The target is a transcriptional regulator from Nostoc.

Target sequence: MLEKSRRIPIQRMVKYIDLSKFWTEESDLSIETAHEKTGLNRRTLSSAKKGLLDRCQIDTLFKLKDLASDLAGREVSFDEIFKDDQA

Starting nanobody, numbered sequentially along the chain: QVQLQESGGGLVQAGGSLRLSCAASGSTSSIDAMGWYRQAPGKQRELVAVIAGEKIRYADSVKGRFTISRDNAKNTVYLQMDSLRPEDTAVYYCNAIGLRHGIPVYWGQGTQVTVSS

Backbone model:
Amino acid sequence: MLEKSRRIPIQRMVKYIDLSKFWTEESDLSIETAHEKTGLNRRTLSSAKKGLLDRCQIDTLFKLKDLASDLAGREVSFDEIFKDDQA
Amino acid sequence: QVQLQESGGGLVQAGGSLRLSCAASGSTSSIDAMGWYRQAPGKQRELVAVIAGEKIRYADSVKGRFTISRDNAKNTVYLQMDSLRPEDTAVYYCNAIGLRHGIPVYWGQGTQVTVSS
């Protein structure tokens, strides 16, 4: 087990923005409706829904966090929409 | 690589004020957003405030009481916390995020804020 008592600030490279655990097939929300709601282009929304969005402008990040919060019915933190490169 | 160092936490009576600082060092040009999260015992970590360029976002529970600001010359963000309440008691973490070349996410070690009634 790696030494956890170092208390060194945790640094990680997040590979993707991923809304998939909040934006599921049961979420009555289409890409078109999300586009109308957020103003984000459909490709960006599709990539975020699939957990494959690997870059964006800062305004886009805030809009995606807000969308995730709406889908979850609570405030979602940025940590919850980031995905590391893992299976 | 970026390191974040928080300071300014402590014990304060309800109604009081504290100012937190977070100094960023290293490859700071890679940072697009900086902010503060907090985590109380037994609770999930929650966003408090974030600043990116001209955009600022606050959690609803702190709007009107907390103010985030940035000193670009010092690569430092501040959280002015006024009208503190016991429910603001938590470890406060500085956070930095890059968005242009992957999504690097950096966290500080945290600073304790304790608000006594």
């Amino acid at each position: 087990m790696l030494e956890k008592s170092r208390r060194i600030p945790i640094q990680r490279m997040v590979k993707y923005i991923d809304l998939s655990k909040f934006w599921t097939e049961e979420s009555d929300l289409s890409i078109e409706t999300a586009h109308e709601k957020t103003g984000l282009n459909r490709r960006t929304l599709s990539s975020a829904k699939k957990g494959l969005l690997d870059r964006c402008q800062i305004d886009t990040l805030f809009k995606l966090k807000d969308l995730a919060s709406d889908l979850a019915g609570r405030e979602v933190s940025f940590d919850e929409i980031f995905k590391d490169d893992q299976a | 690589q970026v390191q974040l160092q928080e300071s300014g936490g402590g014990l304060v009576q309800a109604g009081g004020s504290l100012r937190l600082s977070c100094a960023a060092s290293g490859s700071t040009s890679s940072i697009d957003a900086m902010g503060w999260y907090r985590q109380a015992p037994g609770k999930q970590r929650e966003l408090v405030a974030v600043i990116a360029g001209e955009k600022i976002r606050y959690a609803d529970s702190v709007k009107g009481r907390f103010t985030i600001s940035r000193d670009n010359a010092k690569n430092t963000v501040y959280l002015q916390m006024d009208s503190l309440r016991p429910e603001d008691t938590a470890v406060y973490y500085c956070n930095a995020i890059g968005l242009r070349h992957g999504i690097p996410v950096y966290w500080g070690q945290g600073t304790q804020v304790t608000v006594s009634s």

Nothing here is measured: the structures and the effects on binding are all computed predictions.

## Round 1: R57Y/I97E

In the binder's CDR2, R57 lies against target F62 and forms a salt bridge with target D66, while I97 in CDR3 contacts target F82. For mutant R57Y/I97E, predicted binding is diminished, and the starting sequence remains the working design. The model finds no reliable placement for the variant. Tyrosine cannot keep the salt bridge, and glutamate brings a charge beside an aromatic ring, so either substitution could be responsible.

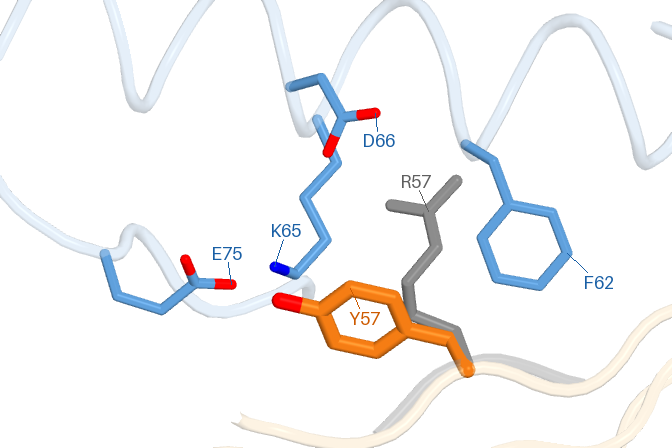
R57Y, overlaid on the earlier pose, with the old side chain gray, the new one orange, and target F62, K65, D66 and E75 blue. Dashes in these pictures mark polar contacts in a single prediction; the description keeps to bonds found in a majority of the models.

## Round 2: I103L/Y106K

The binder's CDR3 residue I103 makes a backbone hydrogen bond with target V14 and nestles among target V14, Y16, I17, D54 and F82. Binder Y106 touches target Q11. Per the model, binding after I103L/Y106K moves downward from the working design. The new pose is uncertain. Leucine is as large as isoleucine but branches differently, which may spoil the fit, though losing the tyrosine ring could matter too.

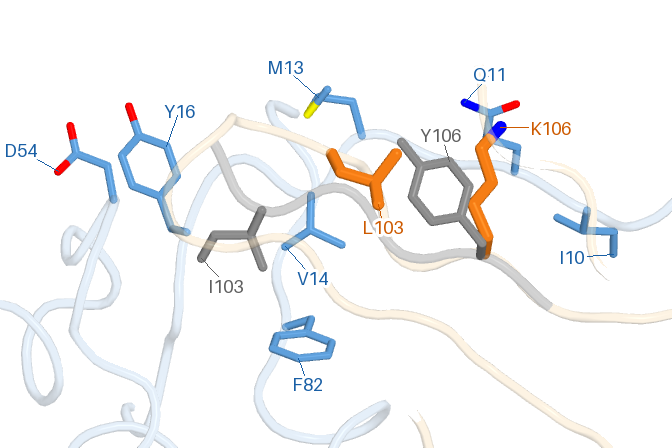
I103L/Y106K, overlaid on the earlier pose, with target residues including Q11, V14, Y16 and F82.

## Round 3: A33D/L99F

Binder A33, in CDR1, only grazes target I58, while L99 in CDR3 rests against target C56, I58 and L61. A33D/L99F appears detrimental to predicted binding, and no clear bound arrangement emerges. This patch is largely nonpolar, so burying an aspartate may be costly, and phenylalanine may be too bulky for the space leucine occupies.

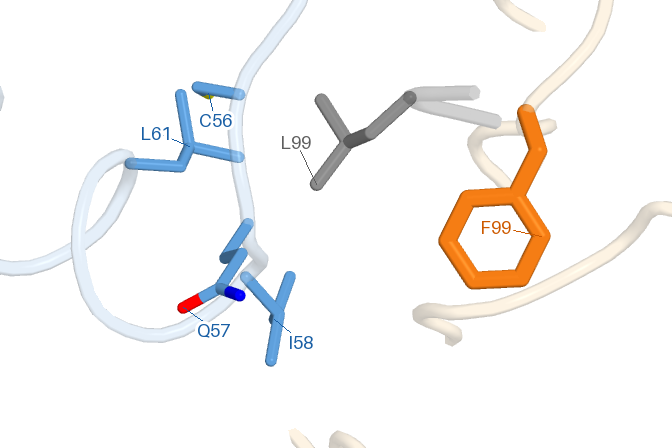
L99F, overlaid on the earlier pose, with target C56, Q57, I58 and L61.

## Round 4: A52G/K55I

In CDR2, binder A52 contacts target I58, and binder K55 forms a salt bridge with target D59. With A52G/K55I, the nanobody is predicted to bind better than the working design, and both substitutions are carried forward.

Binder I55 now spreads across target I58, D59 and F62. The new glycine hardly reaches target I58, and framework Y37 loses target F78. Nonpolar coverage of this helix may be worth more than an exposed salt bridge, but the paired change cannot assign credit.

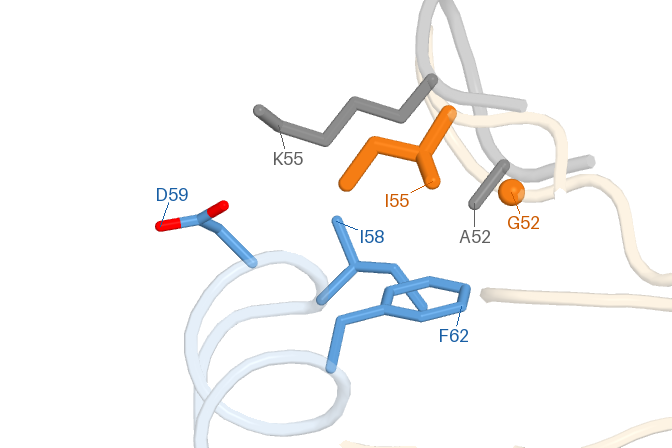
A52G/K55I with target I58, D59 and F62.

## Round 5: I103A/Y106H

This pair changes binder I103, seated against target V14, I17 and F82 among others, and binder Y106, beside target Q11. Mutant I103A/Y106H shows diminished binding in the prediction and is set aside. Its pose is too uncertain to read contacts from. Alanine probably leaves a hydrophobic hollow unfilled, although histidine's share of the effect is unknown.

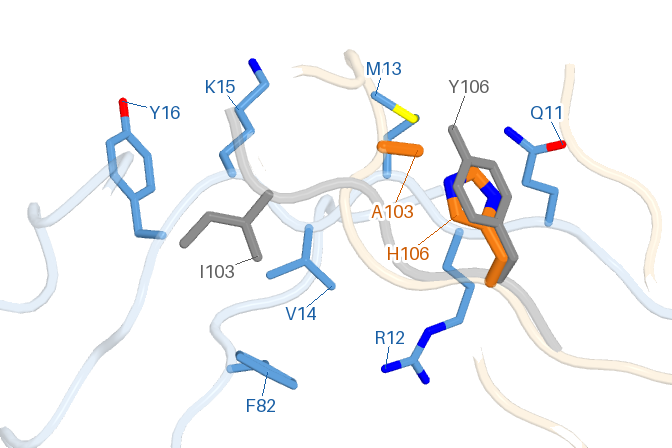
I103A/Y106H, overlaid on the earlier pose, with target residues including Q11, M13, V14 and F82.

## Round 6: A33I

The methyl group of binder A33 just brushes target I58. After A33I alone, modelled binding moves sharply upward, and the substitution joins the working design.

Binder I33 lies against target I58 and F62. Binder D32 also gains target I58, and binder I97 gains target F78, while L99 and I103 in CDR3 let go of target C56 and Y16 respectively. The likely explanation is that a larger, branched hydrocarbon fills space that alanine leaves open above the helix.

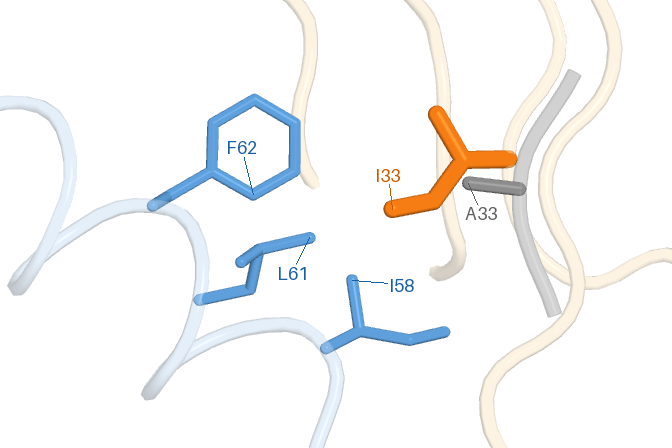
A33I with target I58, L61 and F62.

## Round 7: M34V

The next CDR1 residue, M34, has no lasting contact with the target. M34V appears highly detrimental to predicted binding and is not adopted. The model cannot settle on a pose, and contacts do not explain the loss. This position usually points into a nanobody's core, so an indirect effect on loop shape is possible.

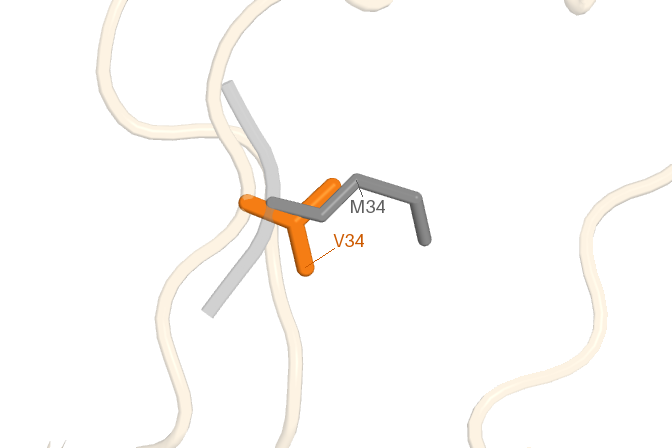
M34V, overlaid on the earlier pose, with no target residue near enough to draw.

## Round 8: G52M/I103V

Binder G52 sits at the edge of target I58, and binder I103 now contacts target V14, I17 and F82. G52M/I103V gives a predicted binder far poorer than the working design, with no dependable pose. Methionine may crowd the target helix, while valine, one carbon short of isoleucine, may underfill its site.

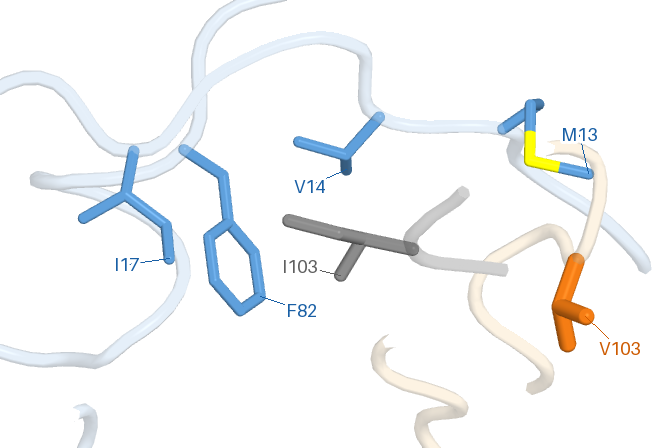
I103V, overlaid on the earlier pose, with target M13, V14, I17 and F82.

## Round 9: I33F/I103W

Aromatic rings replace two binder isoleucines: I33, against target I58 and F62, and I103, against target V14, I17 and F82. For mutant I33F/I103W, computed binding is greatly diminished, so both isoleucines stay. The complex is poorly defined. Both sites are hydrophobic, but a broad, rigid ring may exceed the room available at one or both.

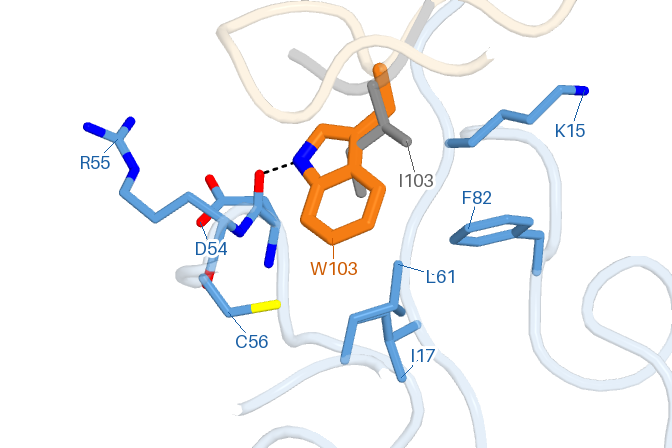
I103W with target residues including I17, D54, L61 and F82.

## Round 10: P104F

In CDR3, binder P104 leans on target M13. Per the model, binding after P104F moves neither up nor down to any real extent, and the working design keeps proline.

Phenylalanine still contacts target M13, but the binder shifts. Its I103 trades target V14, including the backbone hydrogen bond, for target K15 and Y16. Binder L99 regains target C56, and binder I55 loses target I58. These gains and losses plausibly cancel.

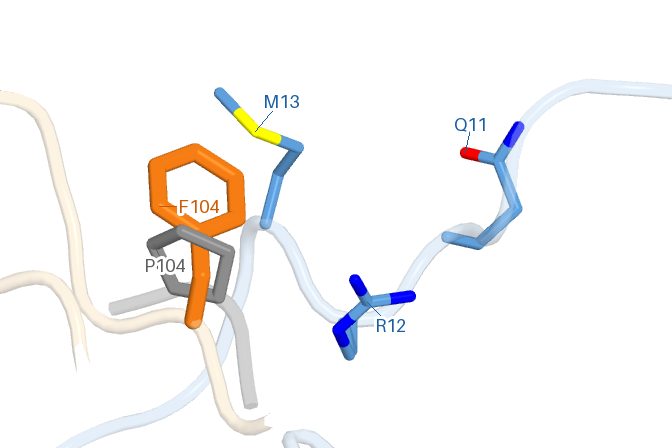
P104F with target Q11, R12 and M13.

## Round 11: G52L

Binder G52 has no side chain and makes only glancing contact with target I58. G52L appears strongly detrimental to modelled binding, and glycine stays. No trustworthy pose is found. Because this substitution stands alone, it supports the suspicion from round 8 that there is little room for a large side chain between position 52 and the target helix.

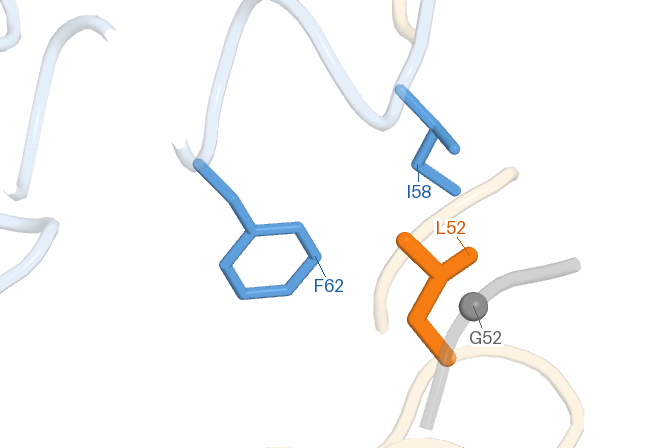
G52L with target I58 and F62.

## Round 12: D32F/I33A

In CDR1, binder D32 touches target I58, and binder I33 covers target I58 and F62. With D32F/I33A, the nanobody is expected to bind far more poorly than the working design. Its placement is unresolved. Returning to alanine undoes the substitution from round 6, which could account for the drop, so little can be concluded about phenylalanine at 32.

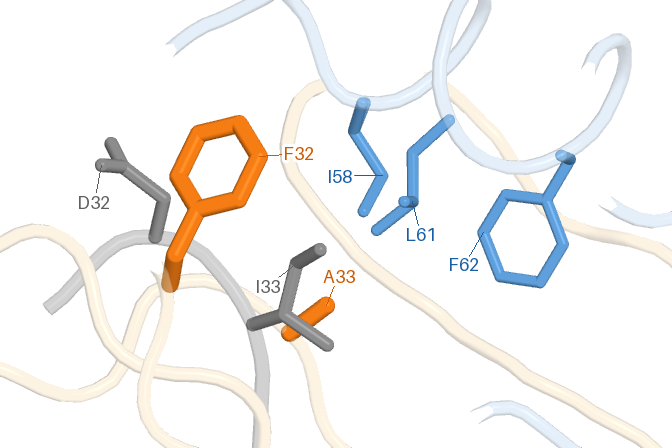
D32F/I33A with target I58, L61 and F62.

## Round 13: G102F

Binder G102, in CDR3, skims target M13 and V14. For mutant G102F, predicted binding is diminished, and the change is dropped.

The phenylalanine contacts target D54 and forms a backbone hydrogen bond with it, and the repositioned binder picks up target C56 and F78. However, the backbone bonds from binder I103 and V105 to target V14 and R12 disappear. The new contacts seem not to repay the loss of pairing with the target strand.

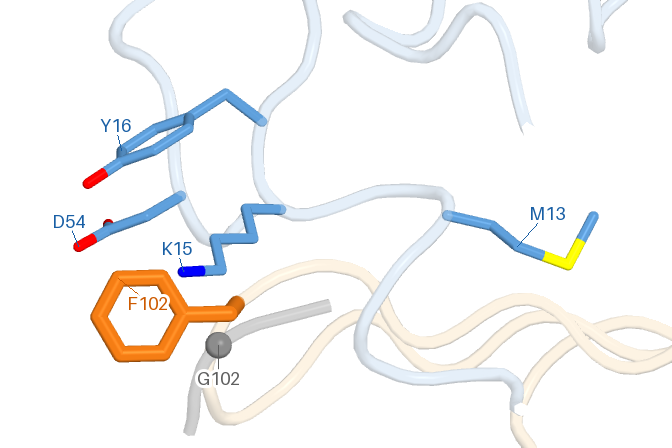
G102F with target M13, K15, Y16 and D54.

## Round 14: I103F/Y106S

Binder I103 fits against target V14, I17 and F82, and binder Y106 lies along target Q11. After I103F/Y106S, computed binding moves steeply downward from the working design.

Binder F103 reaches a wider area, including target K15, Y16, I17, D54 and F82, but lacks the backbone bond to target V14. Serine at 106 makes no persistent contact. The ring may pull the loop off the strand, with the missing tyrosine adding to the cost.

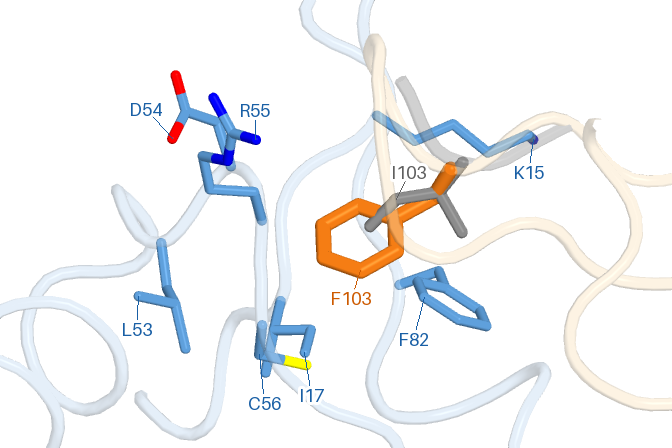
I103F with target residues including K15, I17, D54 and F82.

## Round 15: G52K/I103T

Polar residues replace binder G52, close to target I58, and binder I103, among target V14, I17 and F82. G52K/I103T appears severely detrimental to predicted binding and is discarded. The model offers no convincing complex. Lysine adds length and charge where space seems tight, and threonine keeps isoleucine's branching but brings a hydroxyl into nonpolar surroundings. Either could be disruptive.

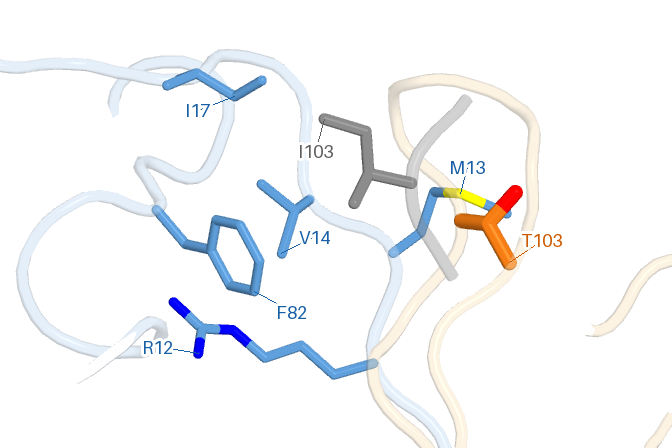
I103T, overlaid on the earlier pose, with target R12, M13, V14, I17 and F82.

## Round 16: I33L/I55L

Binder I33 and I55 both contact target I58 and F62, and the latter also meets target D59. I33L/I55L yields a much poorer predicted binder than the working design.

The leucines touch the same target residues, but the pose changes. Despite some added contacts, binder V105 loses its backbone bond to target R12, binder I97 leaves target F78, and binder R57 approaches the similarly charged target K65. Branching at one or both positions may help set how the whole nanobody sits.

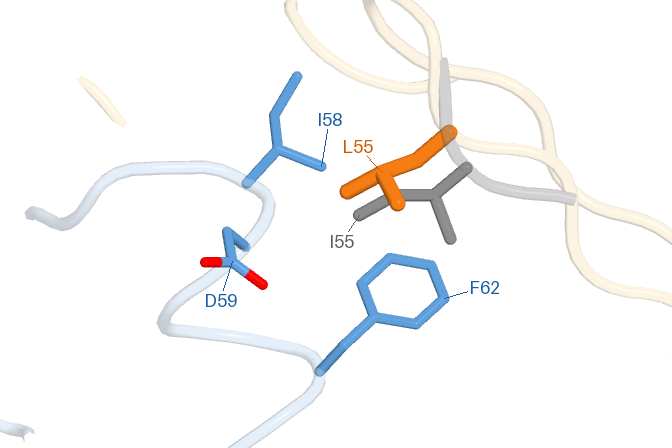
I55L with target I58, D59 and F62.

## Round 17: I103E

Here binder I103, with its backbone bond to target V14 and its nonpolar neighbors, changes on its own. For mutant I103E, modelled binding is greatly diminished, and isoleucine is retained.

Glutamate hydrogen-bonds to target K15 instead. The binder moves, gaining framework contacts with target E75 and S77, while its residues 104 to 106 lose interactions with target M13, R12 and Q11. A charge probably cannot settle in the hydrophobic site, which displaces the adjoining stretch of CDR3.

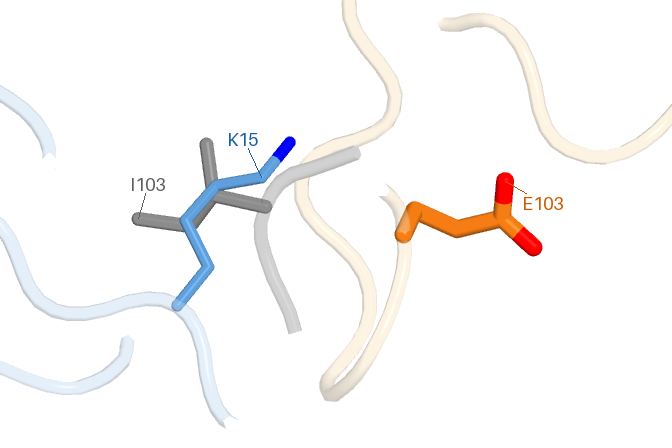
I103E with target K15, the old binder overlaid on the new pose.

## Round 18: M34V/P104F

This round combines the substitutions of rounds 7 and 10. Binder M34 has no stable target contact, and binder P104 touches target M13. Per the model, binding after M34V/P104F moves upward, and both enter the working design.

Binder V34 still makes no regular contact, F104 lies against target M13, and binder I55 loses target I58. The shift seen with P104F alone is absent. Contacts do not explain why a very harmful substitution and a neutral one help together, although coupling between the nanobody's core and CDR3 is conceivable.

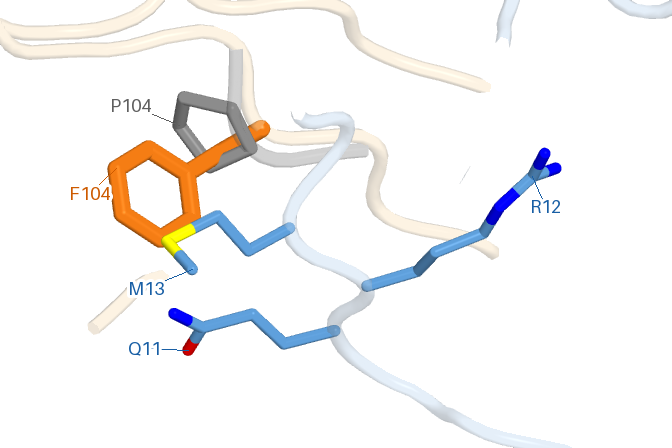
P104F with target Q11, R12 and M13.

## Round 19: I33A/G52A

Binder I33 presses against target I58 and F62, which binder G52 only brushes. I33A/G52A restores the starting residue at both positions and appears highly detrimental to predicted binding, so the working design stands.

Binder A52 contacts both target residues, but A33 scarcely reaches target I58. The nanobody shifts, its I103 loses the backbone bond to target V14, and its R57 nears the positive charge of target K65. A methyl at 52 seemingly cannot replace the isoleucine at 33.

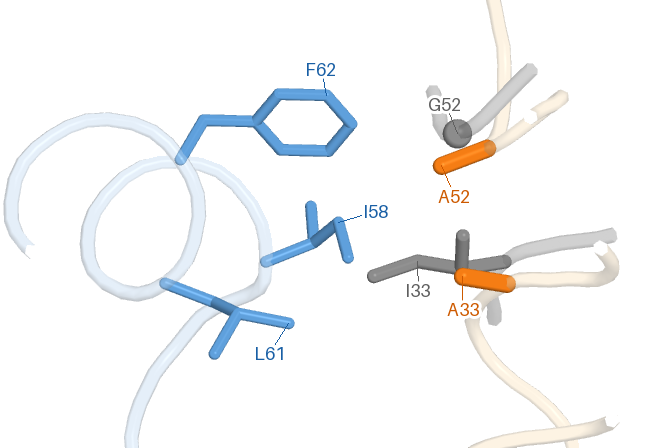
I33A/G52A with target I58, L61 and F62.

## The final design and what the target wants

The best design is the one from round 18. It carries A33I/M34V/A52G/K55I/P104F, has a confidently modelled interface, and is predicted to bind far better than the starting nanobody.

Final sequence: QVQLQESGGGLVQAGGSLRLSCAASGSTSSIDIVGWYRQAPGKQRELVAVIGGEIIRYADSVKGRFTISRDNAKNTVYLQMDSLRPEDTAVYYCNAIGLRHGIFVYWGQGTQVTVSS

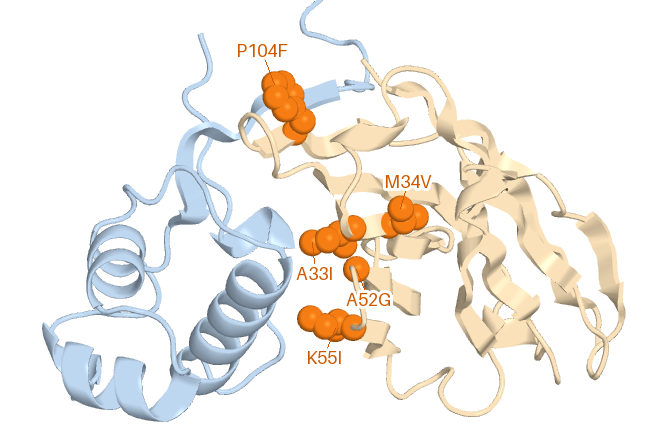
The whole final complex, with the target pale blue, the binder pale orange, and side chains that differ from the start as orange spheres.

The predictions favor close nonpolar coverage of the target helix bearing I58 and F62. In the binder, that means isoleucine at 33, the clearest single gain, along with isoleucine at 55 and glycine at 52. Binder D32, V50 and L99 complete the patch, R57 supplies a salt bridge to target D66, and I97 covers target F78 and F82.

They also favor a CDR3 that runs alongside the target strand, with backbone hydrogen bonds from binder I103, V105 and W107 to target V14, R12 and I10. Isoleucine is preferred at 103, where every replacement fares worse, although only glutamate is tested alone. Tyrosine at 106 meets target Q11, and phenylalanine at 104 meets target M13 but helps only together with valine at 34.

The predictions argue against large side chains at binder position 52, charges facing the hydrophobic patches, and bulky rings at 102 or 103 that may disturb the strand pairing. Even an exchange of isoleucine for leucine deserves caution, since this surface appears to select for shape as well as hydrophobicity.